# Designing a minibinder against acylphosphatase

The target was acylphosphatase from Saprospiraceae bacterium.

Target sequence: MKLKGCYWKIRGKVQGVWYRASAKQEADRLGLRGHVNNEPDGSVCISVYGNAEDIKKFKVWCWNGPLNAMVESIEEEELPFIVLSDFAIHK

Starting binder: SEEERARRQMNKYKREIREMKSFIKKQAKEIKRLGATYLIPQLREAKKILKEAKAARKRGNLEETKELLYALGDLLDTIMEALMEAAQ

Co-folded model of the target and the binder:
Amino acid sequence: MKLKGCYWKIRGKVQGVWYRASAKQEADRLGLRGHVNNEPDGSVCISVYGNAEDIKKFKVWCWNGPLNAMVESIEEEELPFIVLSDFAIHK
Amino acid sequence: SEEERARRQMNKYKREIREMKSFIKKQAKEIKRLGATYLIPQLREAKKILKEAKAARKRGNLEETKELLYALGDLLDTIMEALMEAAQ
Repeated sequence: MKLKGCYWKIRGKVQGVWYRASAKQEADRLGLRGHVNNEPDGSVCISVYGNAEDIKKFKVWCWNGPLNAMVESIEEEELPFIVLSDFAIHK
Repeated sequence: SEEERARRQMNKYKREIREMKSFIKKQAKEIKRLGATYLIPQLREAKKILKEAKAARKRGNLEETKELLYALGDLLDTIMEALMEAAQ
């Protein structure tokens, strides 16, 4: 089982549409750790850590998001794996 | 088919309604924990919109369901931002 980390910058109509809370719910369901926050430029950023296969599933969810989100792009960077206790919503 | 697409959309709304209901319960607990009673009217409005969205979905009104869930999502984000400020 391969453990990894990913950073995603998610652009589109993604703030004010319940994206952060729904992302946490999905990450928790998948057993993933990390955090999600809004950025001043209107994007949502996620750092996520866990099983590589589950991160792939989570990325598919992130492209869809909650029904009123409109995701236009996701920029990805690889991160080294770290151990965290939860997936947290940050401001 | 058009009927099949509508059915899939209604199932997605049902799932999202369930998730939003769970989130509202968590916000209610946080309001109590932080003593943020000034947010109770907004939480009550969120519960009302949720009930209306459930009813619209049962009637098969896709557009009304979508509009209500959009309004609900925006309100839930607003309550969440206020709770995070109250927690500082």

All structures and binding effects here were computed, not measured, and may be mistaken.

## 1. Mutant M20Q/Y70D/L76A

These changes were expected to hurt greatly, so the starting design remained the incumbent. Binder Met20 on helix 1 and Leu76 on helix 3 had both rested against target Trp18, while binder Tyr70 had hydrogen-bonded to target Lys13 and touched Asn68. The mutant could not be placed reliably, perhaps because glutamine and alanine offered the tryptophan less hydrophobic cover.

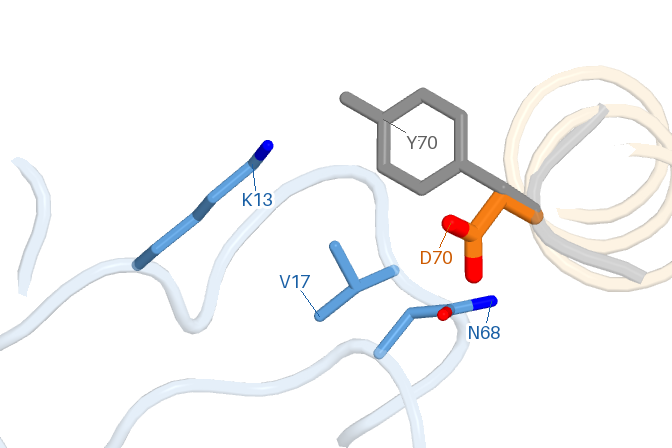
Y70D, overlaid on the earlier pose, with the old side chain gray, the new one orange, and target Lys13, Val17 and Asn68 blue. The close-ups each come from a single predicted structure, whose polar contacts are dashed; the text goes by what most predictions agree on, which may be fewer bonds.

## 2. Mutant E19D/Y70F

This pair was predicted to be harmless but no improvement, and was not kept. Binder Asp19 retained glutamate's contact with target Trp18 and added a backbone hydrogen bond to Gln25. Binder Phe70, lacking a hydroxyl, lost target Lys13 but still touched Asn68, suggesting that the Lys13 bond was dispensable. Binder Glu85 also lost its salt bridge to target Lys91.

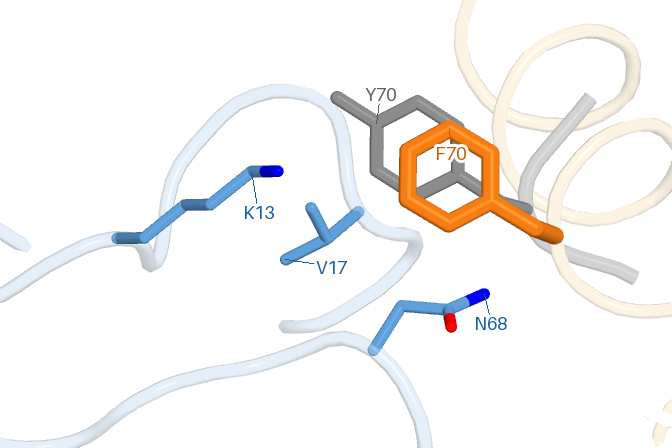
Y70F beside target Lys13, Val17 and Asn68.

## 3. Mutant K12L/M20K

Predicted to be harmful, this mutant left the incumbent standing. Binder Lys12 had leaned on target Leu67, and Met20 on target Trp18. No dependable complex emerged; putting a charge in methionine's hydrophobic site may have been costly.

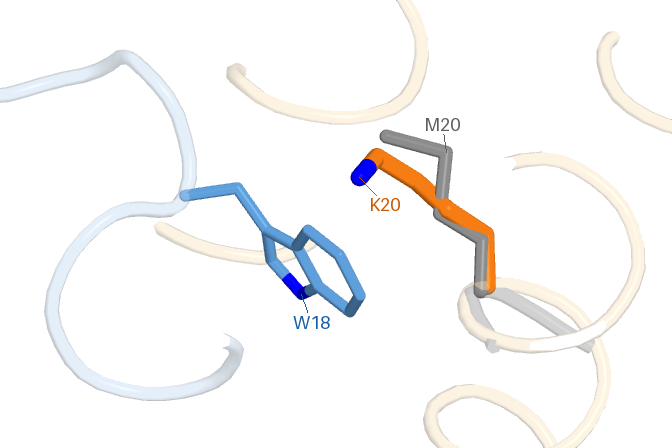
M20K, overlaid on the earlier pose, beside target Trp18.

## 4. Mutant E19N/Y70Q/E81K

The combination was expected to hurt badly and was dropped. Binder Glu19 had touched target Trp18, Tyr70 had met target Lys13 and Asn68, and Glu81 had formed a salt bridge with target Arg20. The new contacts were uncertain, but a lysine facing that arginine could have turned attraction into repulsion.

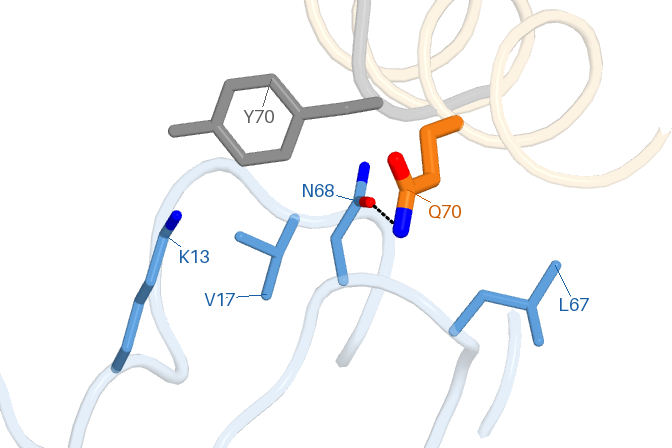
Y70Q with target Lys13, Val17, Leu67 and Asn68.

## 5. Mutant D74Q

This single change was predicted to be helpful and gave a new incumbent. It removed a negative charge from helix 3, yet both Asp74 and Gln74 only grazed target Gly16. The contacts did not explain the gain.

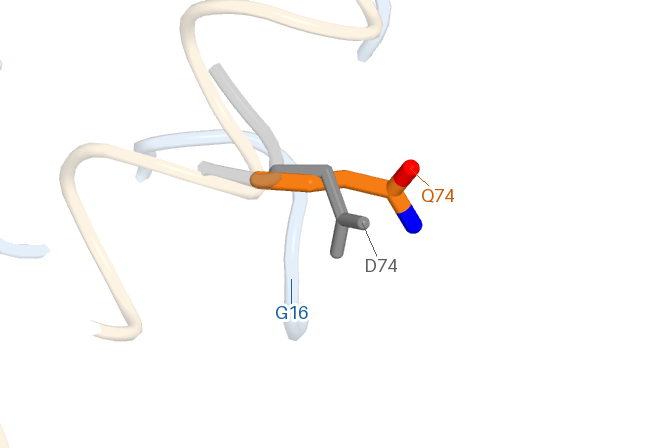
D74Q near target Gly16.

## 6. Mutant M20I/E81Q

Together these were predicted to be very harmful, and neither was kept. In the incumbent, Met20 lay against target Trp18, and Glu81 paired with target Arg20 and Lys91. The mutant's placement was unresolved. Neutral glutamine could not form those salt bridges, and branched isoleucine may have fitted the tryptophan less well than flexible methionine.

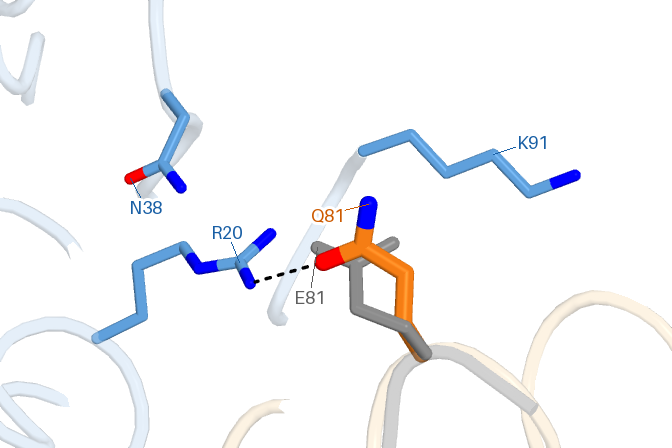
E81Q with target Arg20, Asn38 and Lys91.

## 7. Mutant F23M/G73F/E81L

The incumbent stayed, as this set was expected to hurt severely. Binder Phe23 had covered target Trp18 and Ala21, Gly73 had just reached that tryptophan, and Glu81 had bridged to target Arg20 and Lys91. With no trustworthy pose, crowding by the new phenylalanine and loss of the acid were both plausible causes.

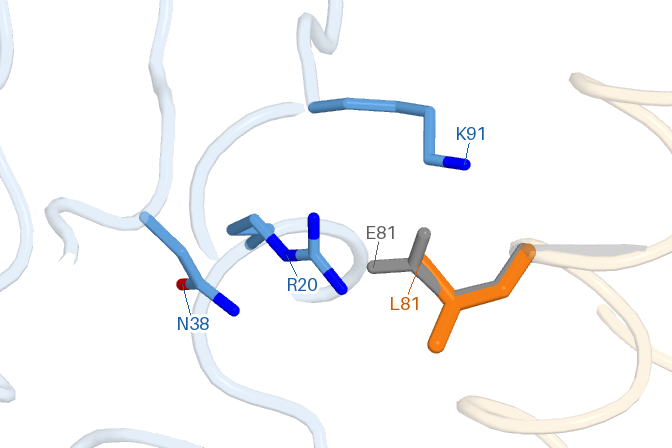
E81L, overlaid on the earlier pose, with target Arg20, Asn38 and Lys91.

## 8. Mutant K66L/L69H/L76K

These helix 3 changes were predicted to be highly harmful and were discarded. Binder Lys66 and Leu69 had only brushed target Asn68, whereas Leu76 had sat against target Trp18. A charge in that hydrophobic contact was a likely problem, although the mutant's arrangement remained unclear.

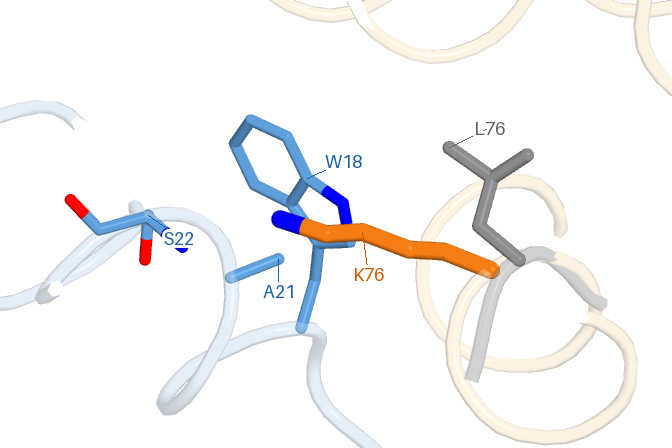
L76K, overlaid on the earlier pose, with target Trp18, Ala21 and Ser22.

## 9. Mutant M80L/M84L/E85D

Expected to help, this mutant became the incumbent. Binder Leu80 kept methionine's contact with target Ile89 but not Arg20, and Leu84 still met target Lys91. Binder Asp85 formed a salt bridge with that lysine, which Glu85 had scarcely reached.

Elsewhere, binder Asp77 traded hydrogen bonds to the backbone of target Val17 and Trp18 for a salt bridge with Arg20, and binder Glu16 exchanged target Pro66 for Trp18. No single change could be credited.

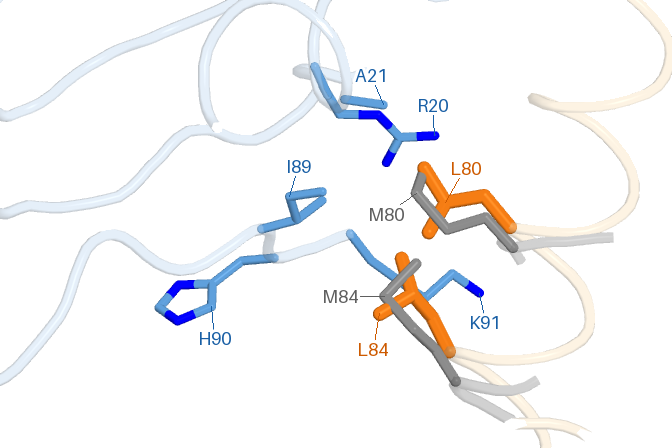
M84L and M80L with target Arg20, Ala21, Ile89, His90 and Lys91.

## 10. Mutant Q9S/D77M

This pair was expected to hurt greatly and was set aside. Binder Gln9 had only skimmed target Leu67, while Asp77 had touched target Gly16 and paired with Arg20. No reliable complex was found, possibly because methionine could not replace the carboxylate's polar interactions.

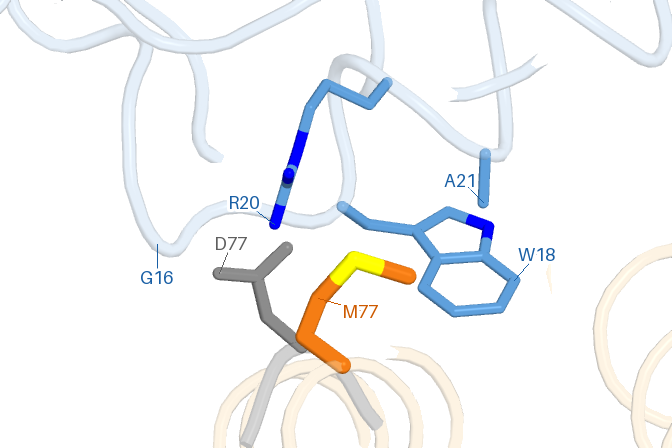
D77M with target Gly16, Trp18, Arg20 and Ala21.

## 11. Mutant F23N/L80Q/L84S

The trio was predicted to be strongly harmful, and the incumbent held. Binder Phe23 had contacted target Trp18 and Ala21, while binder Leu80 and Leu84 had met target Ile89 and Lys91, respectively. The new pose was uncertain, but making all three polar probably removed too much hydrophobic surface.

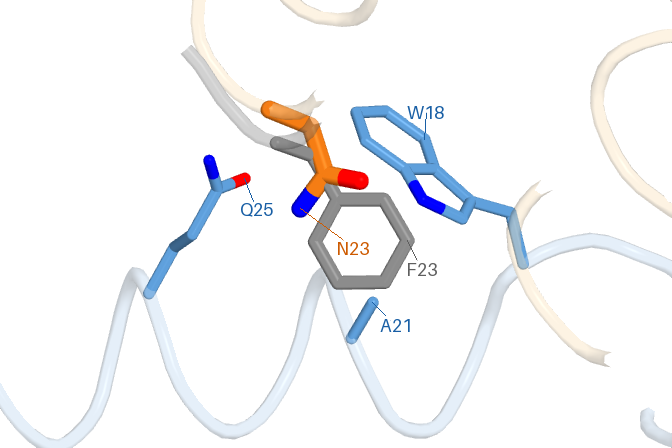
F23N with target Trp18, Ala21 and Gln25.

## 12. Mutant E19G/N61Q

These changes were predicted to be helpful and were carried forward. Binder Gly19 gave up glutamate's contact with target Trp18 and made a backbone hydrogen bond to Gln25. Binder loop position 61 had no lasting target contact before or after. A similar bond had appeared in mutant 2 without benefit, so the explanation remained open.

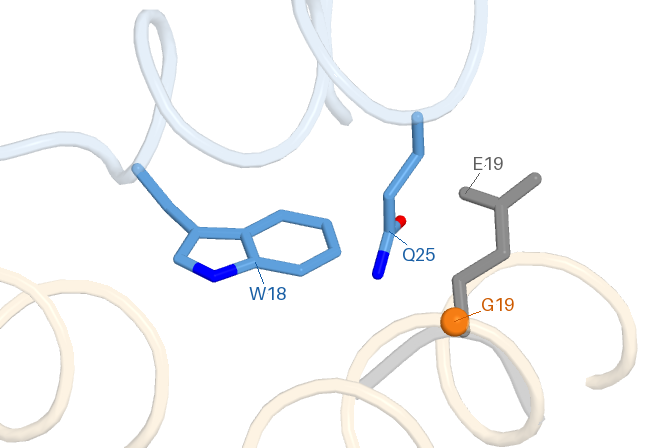
E19G beside target Trp18 and Gln25.

## 13. Mutant Y70G/E81D

This mutant was expected to help greatly and took over as incumbent. Binder Gly70 lost tyrosine's hydrogen bond to target Lys13 and hardly touched Asn68. Binder Asp81 preserved the salt bridge to target Arg20 and the contact with Lys91.

Meanwhile, binder Asp77 released target Arg20 and hydrogen-bonded to the backbone of Gly16, Val17 and Trp18. Backbone NH groups are good partners for a carboxylate, and the smaller side chains may have let helix 3 settle against this target loop.

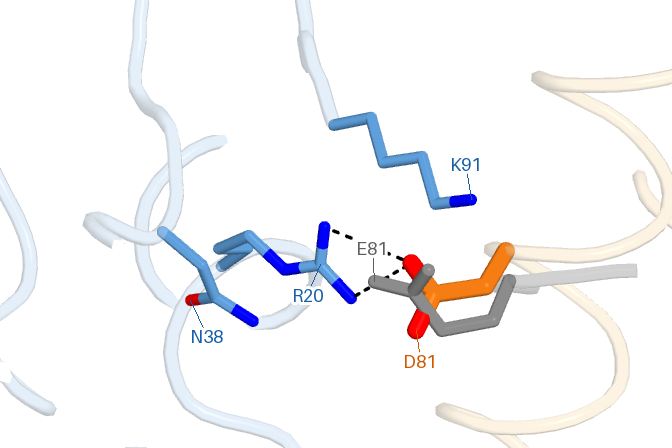
E81D with target Arg20, Asn38 and Lys91.

## 14. Mutant M10K/Y13V

Both changes entered the incumbent, since together they were predicted to be helpful. Binder position 10 had no persistent target contact with either residue, and Val13 kept tyrosine's contact with target Leu67. Binder Lys12 gained a hydrogen bond to the backbone of target Gly65 and contact with Pro66, while binder Lys66 reached target Leu67. The smaller valine perhaps allowed a closer approach.

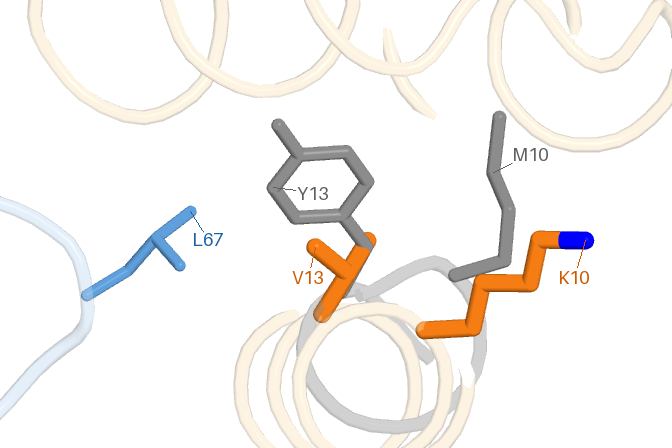
Y13V and M10K with target Leu67.

## 15. Mutant G70L/D77Q

The pair was expected to hurt and was not adopted. Binder Leu70 reached target Val17 and Asn68, but Gln77 lost aspartate's hydrogen bonds to the target backbone and made only glancing contacts. Binder Phe23 gained target Ile89, while binder Glu16, Lys66 and Leu69 lost packing along the target's Pro66–Asn68 loop. The added hydrophobic contacts apparently could not offset these losses.

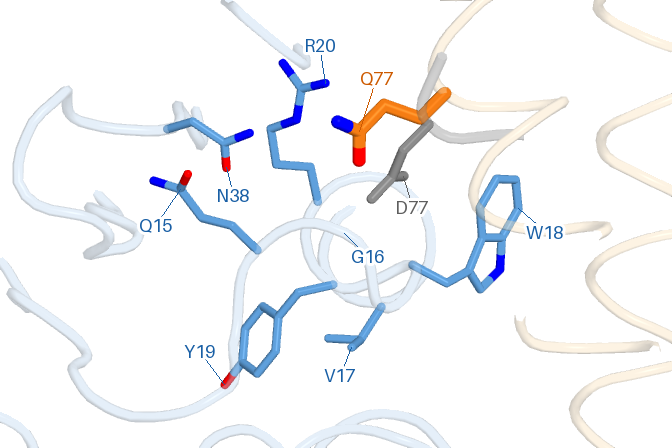
D77Q with target Gln15 through Arg20, and Asn38.

## 16. Mutant K12I/D77L

Predicted to be very harmful, these changes were dropped. Binder Lys12 had bonded to the backbone of target Gly65 and lain along Pro66 and Leu67; binder Asp77 had held the target's Gly16–Trp18 backbone. No convincing pose resulted, plausibly because neither new side chain could form hydrogen bonds.

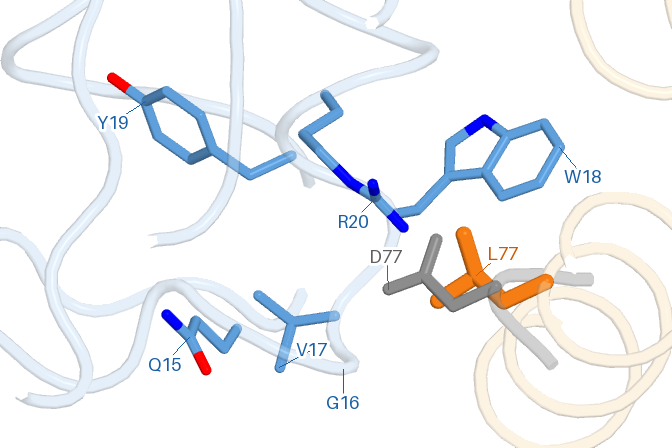
D77L with target Gln15 through Arg20.

## 17. Mutant F23S/D85E

This combination was predicted to be roughly neutral, leaving the incumbent in place. Binder Ser23 lost phenylalanine's contact with target Ala21, but still touched Trp18 and hydrogen-bonded to it and to Gln25. Binder Glu85 kept the salt bridge to target Lys91, though not the packing.

Binder Asp77 and Leu80 gained contacts with target Arg20, as did Leu84 with target Ile89, while binder Lys66 lost target Asn68 and Asp81 lost target Lys91. Gains and losses may have cancelled.

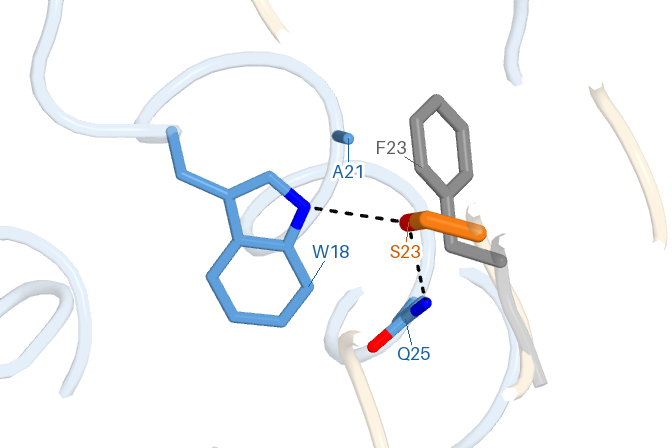
F23S with target Trp18, Ala21 and Gln25.

## What the predictions favored

The best design was mutant 14, predicted to be far better than the start, with a confidently modelled interface. It carried M10K/Y13V/E19G/N61Q/Y70G/D74Q/M80L/E81D/M84L/E85D.

Final binder: SEEERARRQKNKVKREIRGMKSFIKKQAKEIKRLGATYLIPQLREAKKILKEAKAARKRGQLEETKELLGALGQLLDTILDALLDAAQ

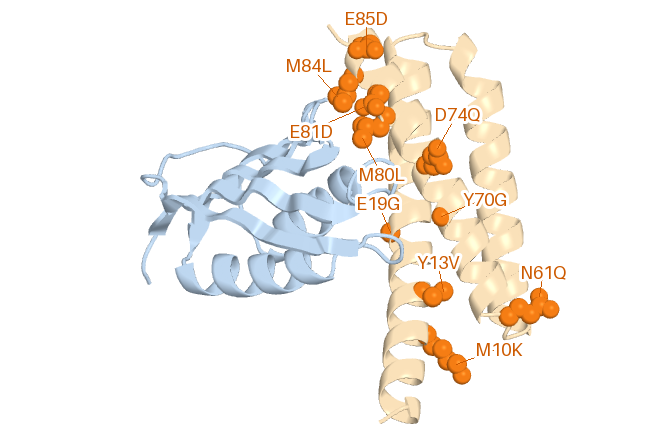
The final complex, with the target pale blue, the binder pale orange, and side chains that differ from the start as orange spheres.

Most changes came in groups, so preferences at single positions were inferred. The predictions favored hydrophobic binder residues, Met20 and Leu76, around target Trp18, with Val13 and Leu69 against target Leu67. Binder Lys12 and Glu16 hydrogen-bonded to the backbone of the same Leu67 loop, and leucines at binder 80 and 84 suited target Ile89 and Lys91.

They also favored acids along helix 3: Asp77 for the target's Gly16–Trp18 backbone, an acid at 81 for target Arg20, and another at 85 for target Lys91. Glycine served well at binder 19 and 70, and position 23 accepted either phenylalanine or a hydrogen-bonding serine. The predictions argued against replacing binder Asp77, removing or reversing the charge at 81, putting polar or charged residues at 20 or 76, and making 23, 80 and 84 polar together.